The surface this antibody covered was a patch of loops and short strands, rich in acidic side chains, with a tryptophan, an isoleucine and an arginine among them. It belonged to the LCCL domain of chicken cysteine-rich secretory protein LCCL domain-containing 1.

The target sequence was: MSQIVSCEVRLRDQCKGTTCNRYECPAGCLDSKAKVIGSVHYEMQSSICKAAIHYGILDNEGGWVDVTRQGRKNYFIKSYRNGIQSIGKYQSANSF

The starting antibody Fv was: VH: QVQLQQSGPELVKPGVSVKISCKASGYTFTDFVIYWVKQRPGQGLEWIGWILPKSGDTKYNEKFKGKATLTADTSSSTASMQLSSLTSEDSAVYFCARRGFGGIGYWGQGTSVTVSS VL: DIVLTQSPASLAVSLGQRATISCRASESLLRGGIYDVNWYQQKPGQPPKLLIYRVSDLASGIPARFSGSGSRTDFTLTINPVEADDVATYYCQQRRPGGYTFGSGTKLEIK

The two are predicted to dock like this:
Amino acid sequence: MSQIVSCEVRLRDQCKGTTCNRYECPAGCLDSKAKVIGSVHYEMQSSICKAAIHYGILDNEGGWVDVTRQGRKNYFIKSYRNGIQSIGKYQSANSF
Amino acid sequence: QVQLQQSGPELVKPGVSVKISCKASGYTFTDFVIYWVKQRPGQGLEWIGWILPKSGDTKYNEKFKGKATLTADTSSSTASMQLSSLTSEDSAVYFCARRGFGGIGYWGQGTSVTVSS
Amino acid sequence: DIVLTQSPASLAVSLGQRATISCRASESLLRGGIYDVNWYQQKPGQPPKLLIYRVSDLASGIPARFSGSGSRTDFTLTINPVEADDVATYYCQQRRPGGYTFGSGTKLEIK
Repeated sequence: MSQIVSCEVRLRDQCKGTTCNRYECPAGCLDSKAKVIGSVHYEMQSSICKAAIHYGILDNEGGWVDVTRQGRKNYFIKSYRNGIQSIGKYQSANSF
Repeated sequence: QVQLQQSGPELVKPGVSVKISCKASGYTFTDFVIYWVKQRPGQGLEWIGWILPKSGDTKYNEKFKGKATLTADTSSSTASMQLSSLTSEDSAVYFCARRGFGGIGYWGQGTSVTVSS
Repeated sequence: DIVLTQSPASLAVSLGQRATISCRASESLLRGGIYDVNWYQQKPGQPPKLLIYRVSDLASGIPARFSGSGSRTDFTLTINPVEADDVATYYCQQRRPGGYTFGSGTKLEIK
């Protein structure tokens, strides 16, 4: 399944099962105020599109992403990548 | 329906500049980048760059830095590309385009630029 | 910069037969566990038309006789069966945040 999302949409809000893996991101998400929690693996409350830029699969032009849920992680490390400062979280939470 | 209407053909002399326009309709102009692609006669496609109209952010193919300048006017929903210091190598059809799902899905009709002495 | 070399540069195929077009990249296109590789069809006097994205996914409205496959540096577009409407030039394309590269192109003709 694929769908167009806004820069603010979190995976937590869009993914209802294991088939939540195709999203089309609009341009401009680098400039969004949406949050990114983690690095390489991201907490489910992270913006799908902004996390994709942080990870390096997209840039500010937008595009499609595949997202795979990764289960629970004990912590999420902050980093500055590809123009985005992510947030750390030192509590166990679901990830992608 | 998404439409990208490009300006008409240009016949120009070497050394001058030309500006090609691309007027968008049928969607929110500021939400999508506009891509520019070059195609010389009998040859393949070359990506020139993109512009995000909302912010003016651009990305250029290194080969076209200094040759192409991308701008956008949000009030008229028009993206433009200026090509400078024209040579015969710049003779081509130029396309503007917008992303569809998965790839570049909406294309202008193309603008022919012919550089002759 | 990534170079995409297509082969053959042209081919002629009988109606109803299979056409196979190859795209070879100068380096692996694997990034983040995926390949962002597309195929376009272009008929004379027209802009390109997206056929396939992400190696093997059909774009909207594209018939199932078009298919794509590949990994790493080697990617293939298959048209089976070939129909008269398929006379065109085909381009592969890769996408990265650093930019886009199109393949050298393959012209398909009916023999």

All structures and binding outcomes here were computational predictions, not measured results. I'll number each chain sequentially, without an antibody numbering scheme, and tag binder residues VH or VL; untagged residues are the target's. Each candidate was built on the best design so far, which I'll call the template.

We began with VH F101Y/G105E and VL R54Y. VH Phe101, in CDR-H3, rested against Ser2 and Glu24, while VH Gly105 had no lasting contact. VL Arg54, in CDR-L2, lay on Trp64 and paired with Asp66, but also pressed against Arg22.

The calculation favored this candidate, and it became the template. VL Tyr54 stayed on Trp64 and hydrogen-bonded to its backbone. VH Tyr101 met Ile4 and Glu24 and made a backbone hydrogen bond to Trp64, whereas VH Glu105 found no steady partner. Removing a positive charge beside Arg22 plausibly helped, though the three changes shared the credit.

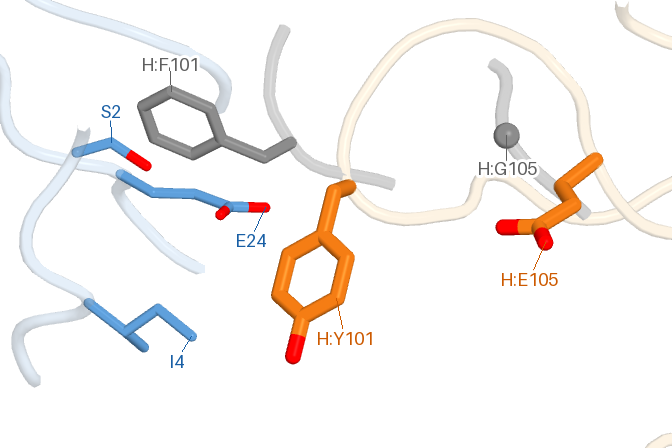
VH F101Y/G105E with Ser2, Ile4 and Glu24; old side chains are gray, new ones orange and target residues blue. These views use one predicted model apiece and draw its polar contacts as dashes; the description keeps to bonds found in a majority of the models.

Next came VL R31V/Y54V. VL Arg31, in CDR-L1, touched Ile57 and bonded to its backbone, much as VL Tyr54 did with Trp64.

The calculation was indifferent, so the template stayed. VL Val31 kept touching Ile57, and VL Val54 met Arg22 and Trp64. Both hydrogen bonds vanished, but salt bridges from VH Arg99 to Glu61 and VL Asp57 to Arg22 may have compensated.

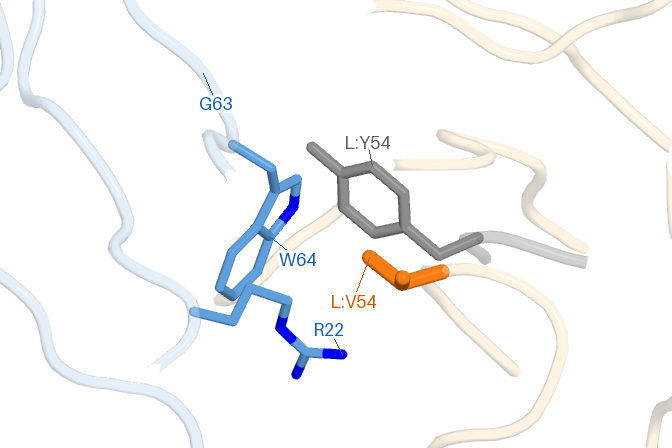
VL Y54V beside Arg22, Gly63 and Trp64.

VL Y100R changed a CDR-L3 tyrosine that lay against Glu61 and hydrogen-bonded to it.

This was favored and carried forward. VL Arg100 formed salt bridges with both Asp59 and Glu61, and VH Ser55 gained a hydrogen bond to target Asp31. A long, positive side chain serving two carboxylates probably suited this acidic loop, enough to outweigh the bonds lost from VH Trp50 to Glu61 and VH Arg99 to Glu24.

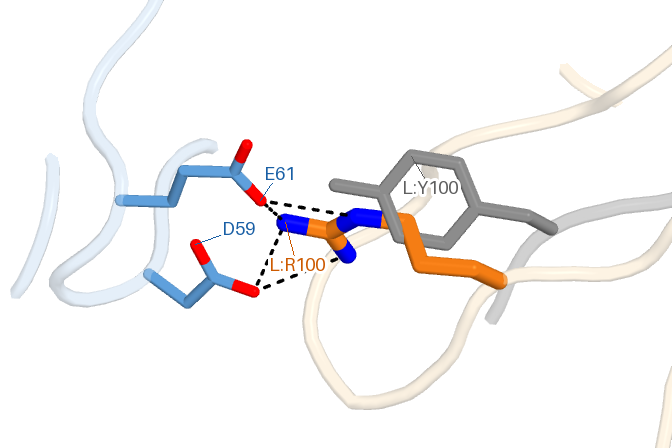
VL Y100R with Asp59 and Glu61.

In CDR-H1, VH V33M replaced a valine that also sat against Glu61.

The calculation disfavored it. The methionine kept that contact and reached Ala27, but VH Asp57 lost its hydrogen bond to Asn60. The longer side chain may have crowded its neighbors, so touching more of the target brought no benefit.

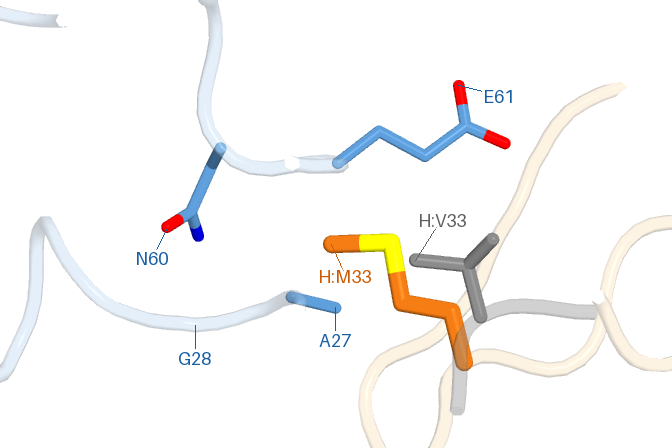
VH V33M among Ala27, Gly28, Asn60 and Glu61.

Another candidate combined VH D31S with VL Y54R. VH Asp31 only grazed Ala27, while VL Tyr54 held Trp64 through packing and a backbone hydrogen bond.

The pair was disfavored. VH Ser31 remained just as peripheral. VL Arg54 touched Trp64 without the hydrogen bond and put positive charge back beside Arg22, making it the likelier cause.

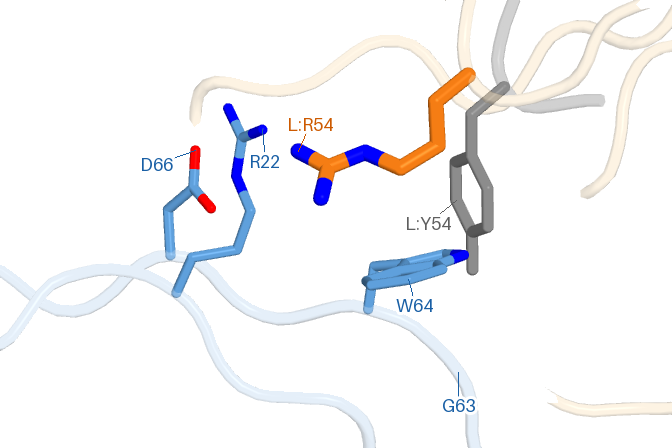
VL Y54R with Arg22, Gly63, Trp64 and Asp66.

Now consider VL G32F/I34E/Y54H. VL Gly32 brushed Ile57 and Asp66, VL Ile34 lay along the strand of Trp64, Val65 and Asp66, and VL Tyr54 bonded to that same strand.

This set was strongly disfavored by the calculation. VL Phe32 reached Tyr55, Gly56 and Ile57, and VL His54 hydrogen-bonded to Arg22 instead of Trp64. VL Glu34 bonded to the backbone of Asp66 but sat close to its negative charge. Trading a hydrophobic contact for repulsion probably hurt, and VL Arg100 also lost its bridge to Asp59.

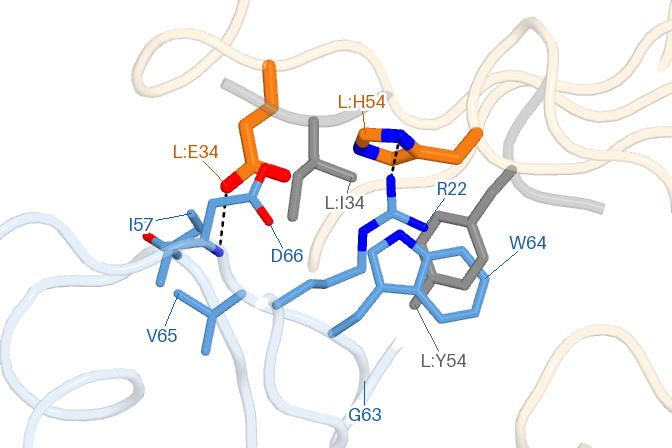
VL I34E/Y54H with Arg22, Ile57 and Gly63 through Asp66.

VH S55N was then tried with VL R95Y/G98W. VH Ser55, in CDR-H2, bonded to target Asp31; in CDR-L3, VL Arg95 paired with Glu61 and VL Gly98 skimmed Asp59.

The calculation strongly disfavored this candidate and could not place it reliably on the target, leaving no new contacts to read. Removing a positive charge and adding two bulky rings at the acidic loop was a plausible cause.

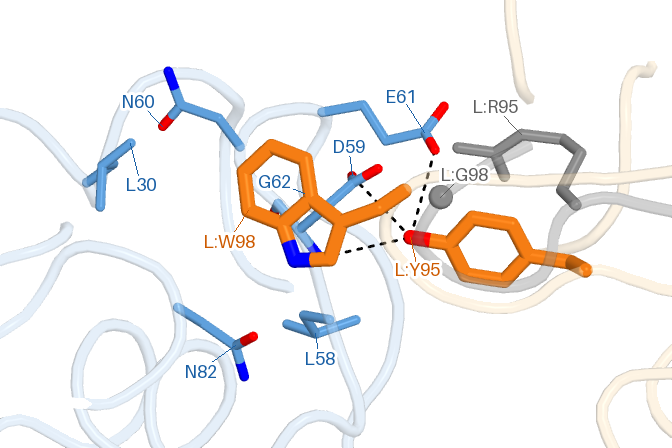
VL R95Y/G98W with Leu30, Leu58 through Gly62, and Asn82.

VL G33I/Y54R replaced a glycine that scarcely reached Asp66, along with the tyrosine bonded to Trp64.

It was strongly disfavored. VL Ile33 now pressed on Asp66, VL Arg54 sat near the like charge of Arg22, and VL Ile34 slipped off Val65. Since the earlier candidate restoring this arginine had suffered less, bulk in place of the glycine may have added a penalty by disturbing CDR-L1.

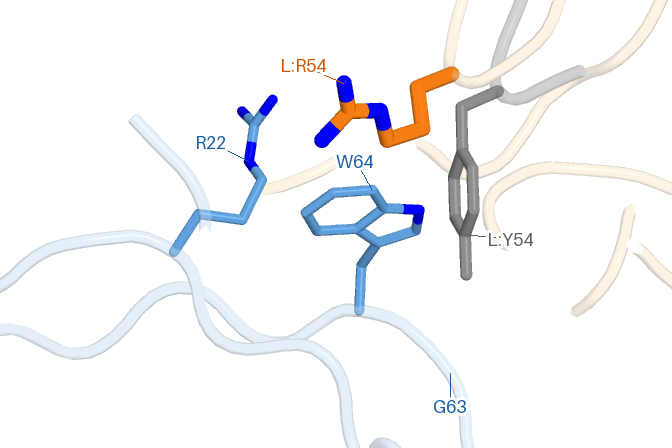
VL Y54R near Arg22, Gly63 and Trp64.

VL Y54M changed only the tyrosine that lay on Trp64 and bonded to its backbone.

The calculation disfavored the methionine. It still touched Trp64, but had no hydroxyl to make the bond. That suggested the tyrosine's ring or hydroxyl was useful, and that valine had broken even earlier through compensation elsewhere.

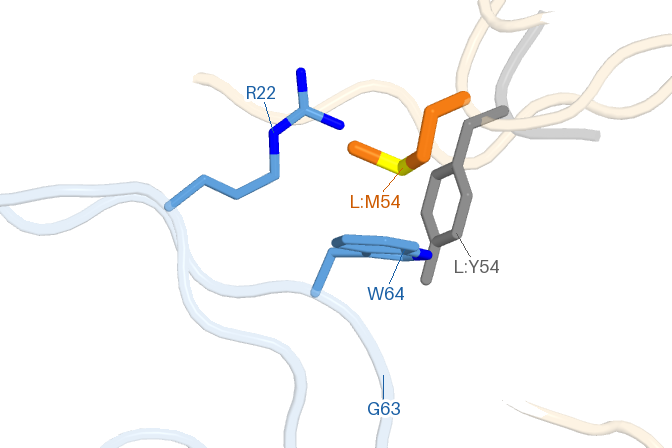
VL Y54M beside Arg22, Gly63 and Trp64.

The next candidate carried VH V33W/S55Y and VL Y54F. In the template, VH Val33 touched Glu61, VH Ser55 bonded to target Asp31, and VL Tyr54 bonded to Trp64.

This combination was strongly disfavored, and no dependable model of the complex emerged. Tryptophan may have been too large where methionine had already fared poorly, but the other two changes could also have contributed.

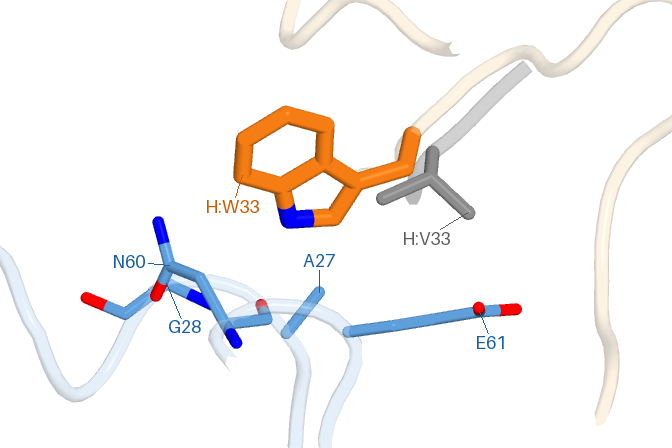
VH V33W laid onto the template's pose, with Ala27, Gly28, Asn60 and Glu61.

Within CDR-H2, VH L52T/S55H replaced the leucine resting on Ala27 and the serine bonded to target Asp31.

The calculation disfavored the pair. VH Thr52 made only glancing contact with Gly28 and Asn60, while VH His55 touched Asp31 without a hydrogen bond. The loop had given up a hydrophobic contact and a polar one, and either loss could have mattered.

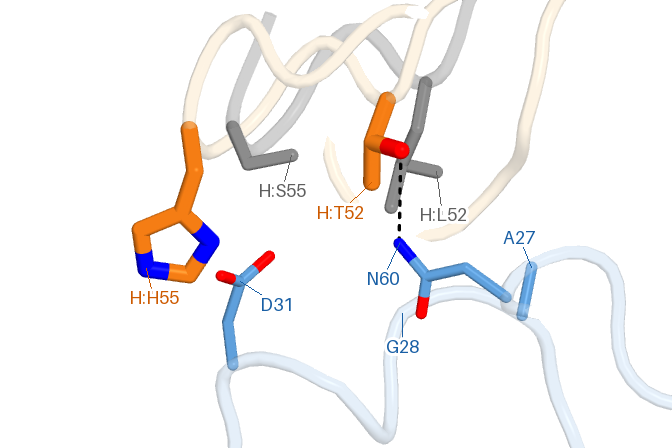
VH L52T/S55H with Ala27, Gly28, Asp31 and Asn60.

Then came VH Y101H with VL D57N. VH Tyr101 spread across Ile4, Glu24 and Pro26, whereas VL Asp57 hardly touched Trp64.

The calculation favored this pair, and both changes entered the template. VH His101 covered less surface but hydrogen-bonded to Glu24. Nearby, VH Arg99 regained its salt bridge to Glu24, bonded to the backbone of Cys25 and settled against Glu61. The smaller polar ring perhaps made room for that network. VL Asn57 stayed marginal, although removing a negative charge near an acidic target might also have helped.

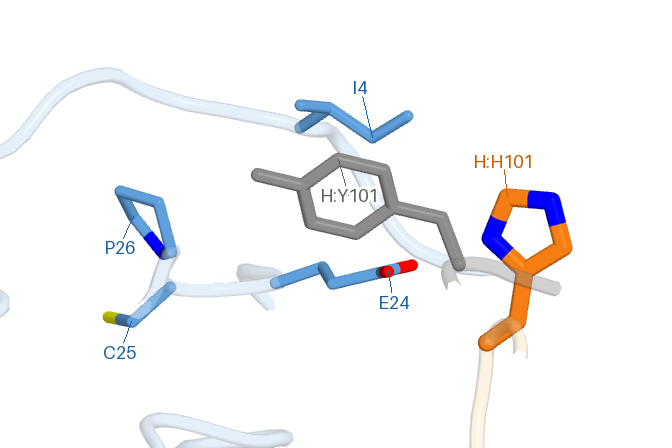
VH Y101H with Ile4, Glu24, Cys25 and Pro26.

VH L52F/H101Y was combined with VL G32S. VH Leu52 sat on Ala27, VH His101 bonded to Glu24, and VL Gly32 lightly touched Ile57 and Asp66.

This candidate was disfavored. VH Phe52 covered Ala27 and Gly28, VL Ser32 met Ile57, and VH Tyr101 recovered its broad contact. However, the histidine's hydrogen bond was gone, and VH Arg99 lost its bonds to Glu24 and Cys25. That supported the idea that the polar network mattered more than extra packing.

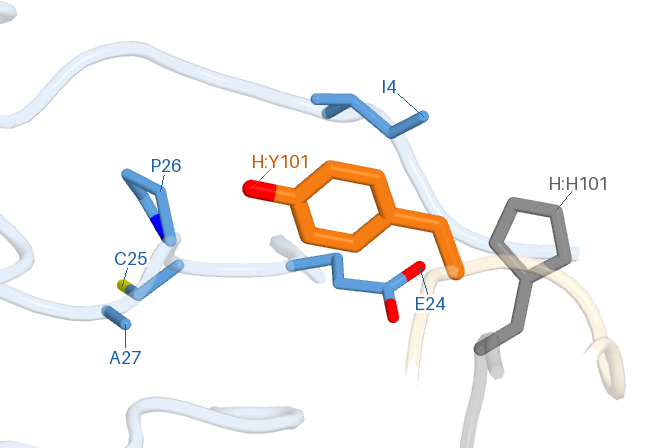
VH H101Y with Ile4 and Glu24 through Ala27.

VH Y35H and VL Y54S each replaced a tyrosine that both touched and hydrogen-bonded to its partner, Glu61 and Trp64 respectively.

Together they were strongly disfavored by the calculation. VH His35 kept both kinds of contact, while VL Ser54 touched Trp64 without bonding. VH Arg99 lost its bridge to Glu61, VH Trp50 left Asn60, and VH Ser55 lost its bond to Asp31. Shortening both side chains may have shifted how the antibody sat.

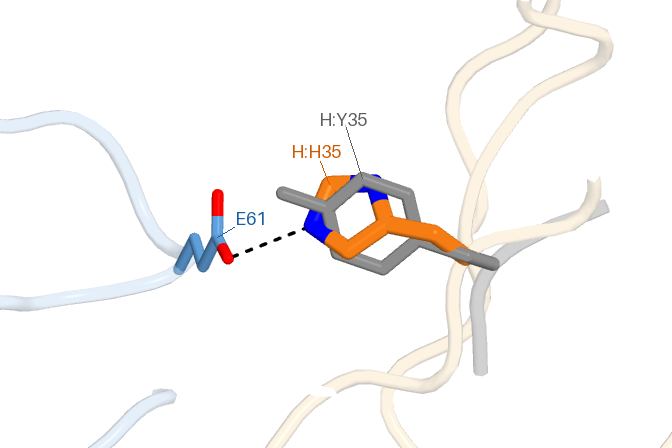
VH Y35H next to Glu61.

VL G32S was also tried alone, at the glycine that brushed Ile57 and Asp66.

The calculation neither favored nor disfavored it, and the template was kept. The serine rested on Ile57 and nothing else changed, so a small side chain seemed tolerable here. This pointed toward VH L52F/H101Y as the source of the earlier setback.

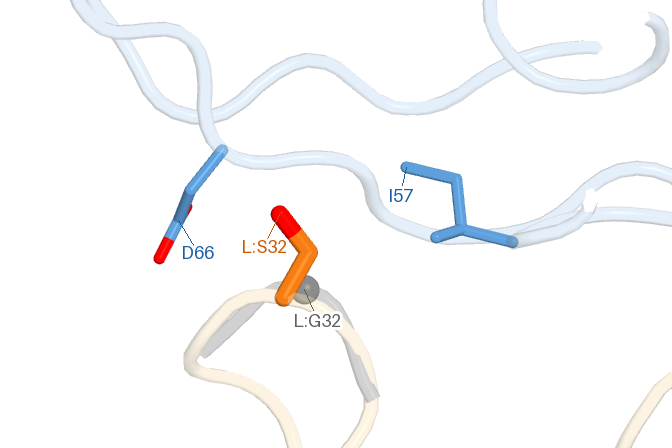
VL G32S with Ile57 and Asp66.

Another candidate joined VH G100D to VL Y54Q/R96G. VH Gly100 had no regular partner, VL Tyr54 bonded to Trp64, and VL Arg96 only just reached Asp59.

The calculation disfavored it. VH Asp100 and VL Gly96 engaged the target no more than their predecessors, and VL Gln54 touched Trp64 without the hydrogen bond. That loss, plus a more negative binder facing an acidic surface, probably outweighed gains such as a salt bridge from VH Lys59 to target Asp59.

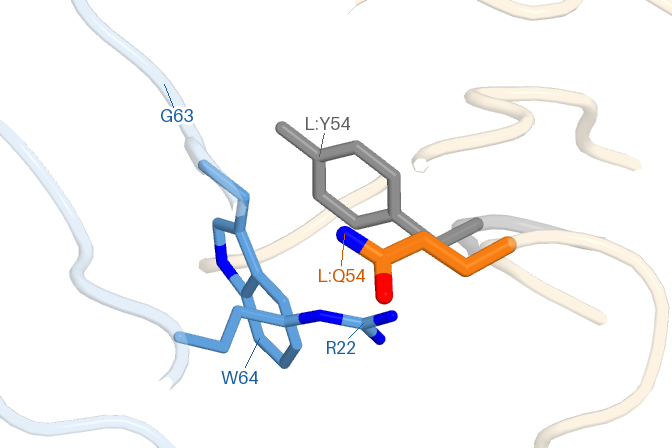
VL Y54Q beside Arg22, Gly63 and Trp64.

VH L52F/D57L came with VL Y54F. VH Leu52 lay on Ala27, VH Asp57 hydrogen-bonded to Asn60, and VL Tyr54 to the Trp64 backbone.

This set was strongly disfavored, with its position on the target left uncertain. Contacts therefore could not explain the result, although chemically two hydrogen-bonding side chains had given way to ones unable to make those bonds.

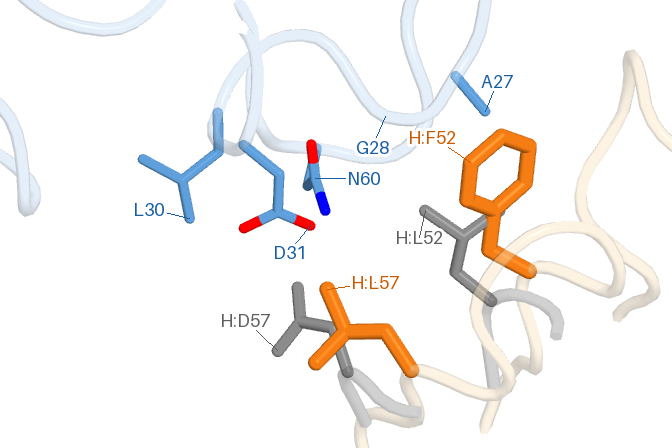
VH L52F/D57L with Ala27, Gly28, Leu30, Asp31 and Asn60.

VH V33I/S55N was paired with VL I34V. VH Val33 touched Glu61, VH Ser55 bonded to target Asp31, and VL Ile34 spanned Trp64 through Asp66.

The calculation disfavored these changes. VH Ile33 added contact with Ala27, VH Asn55 kept the hydrogen bond, and VL Val34 touched Arg22 and Trp64 but left Val65 and Asp66. VH Arg99 also lost its bonds to Glu24 and Cys25. Small differences in size may thus have unsettled both chains' contacts.

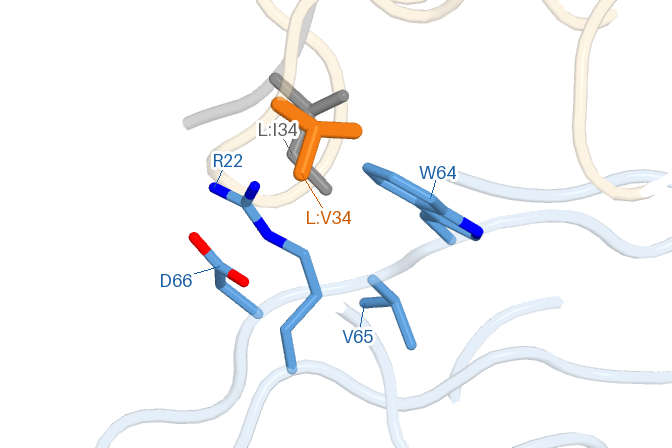
VL I34V with Arg22, Trp64, Val65 and Asp66.

The best design overall was therefore the template carrying VH F101H/G105E and VL R54Y/D57N/Y100R. The calculation strongly favored it over the start, and its interface was predicted with confidence.

Its sequence was: VH: QVQLQQSGPELVKPGVSVKISCKASGYTFTDFVIYWVKQRPGQGLEWIGWILPKSGDTKYNEKFKGKATLTADTSSSTASMQLSSLTSEDSAVYFCARRGHGGIEYWGQGTSVTVSS VL: DIVLTQSPASLAVSLGQRATISCRASESLLRGGIYDVNWYQQKPGQPPKLLIYYVSNLASGIPARFSGSGSRTDFTLTINPVEADDVATYYCQQRRPGGRTFGSGTKLEIK

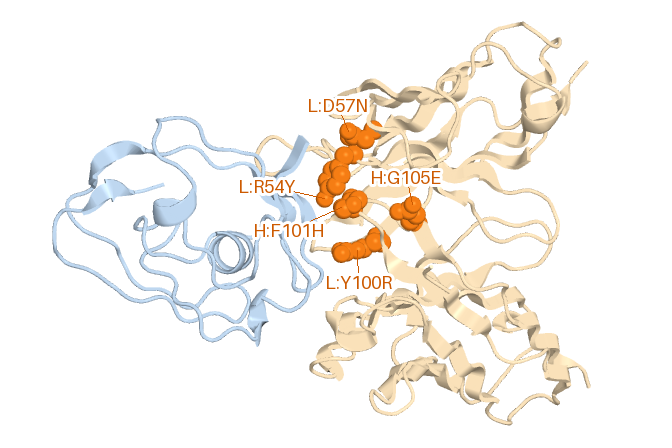
The whole final complex, with the target pale blue, the binder pale orange, and side chains that differ from the start as orange spheres.

So what did this target want from a binder? The predictions favored positive charge and hydrogen-bond donors at its acidic residues. Glu61 was the center, paired with VH Arg99, VL Arg95 and VL Arg100, bonded to VH Tyr35, and flanked by VH Val33 and VH Trp50. VL Arg100, which also reached Asp59, was the only gain traced to a single change. At Glu24, the favored arrangement was VH His101 alongside VH Arg99.

Along the Trp64 strand, the predictions favored uncharged side chains: hydrophobic VL Ile34, and VL Tyr54 with its bond to the backbone, though valine there was tolerated in one combination. In CDR-H2, they favored keeping VH Leu52 on Ala27, with VH Ser55 and VH Asp57 as short polar partners for Asp31 and Asn60.

They argued against enlarging VH Val33 and, on evidence from combined changes, against placing like charges beside Arg22 or Asp66, putting bulk on the CDR-L1 and CDR-L3 glycines, or trading away the hydrogen bonds and salt bridges at Glu24 and Glu61 for more packing.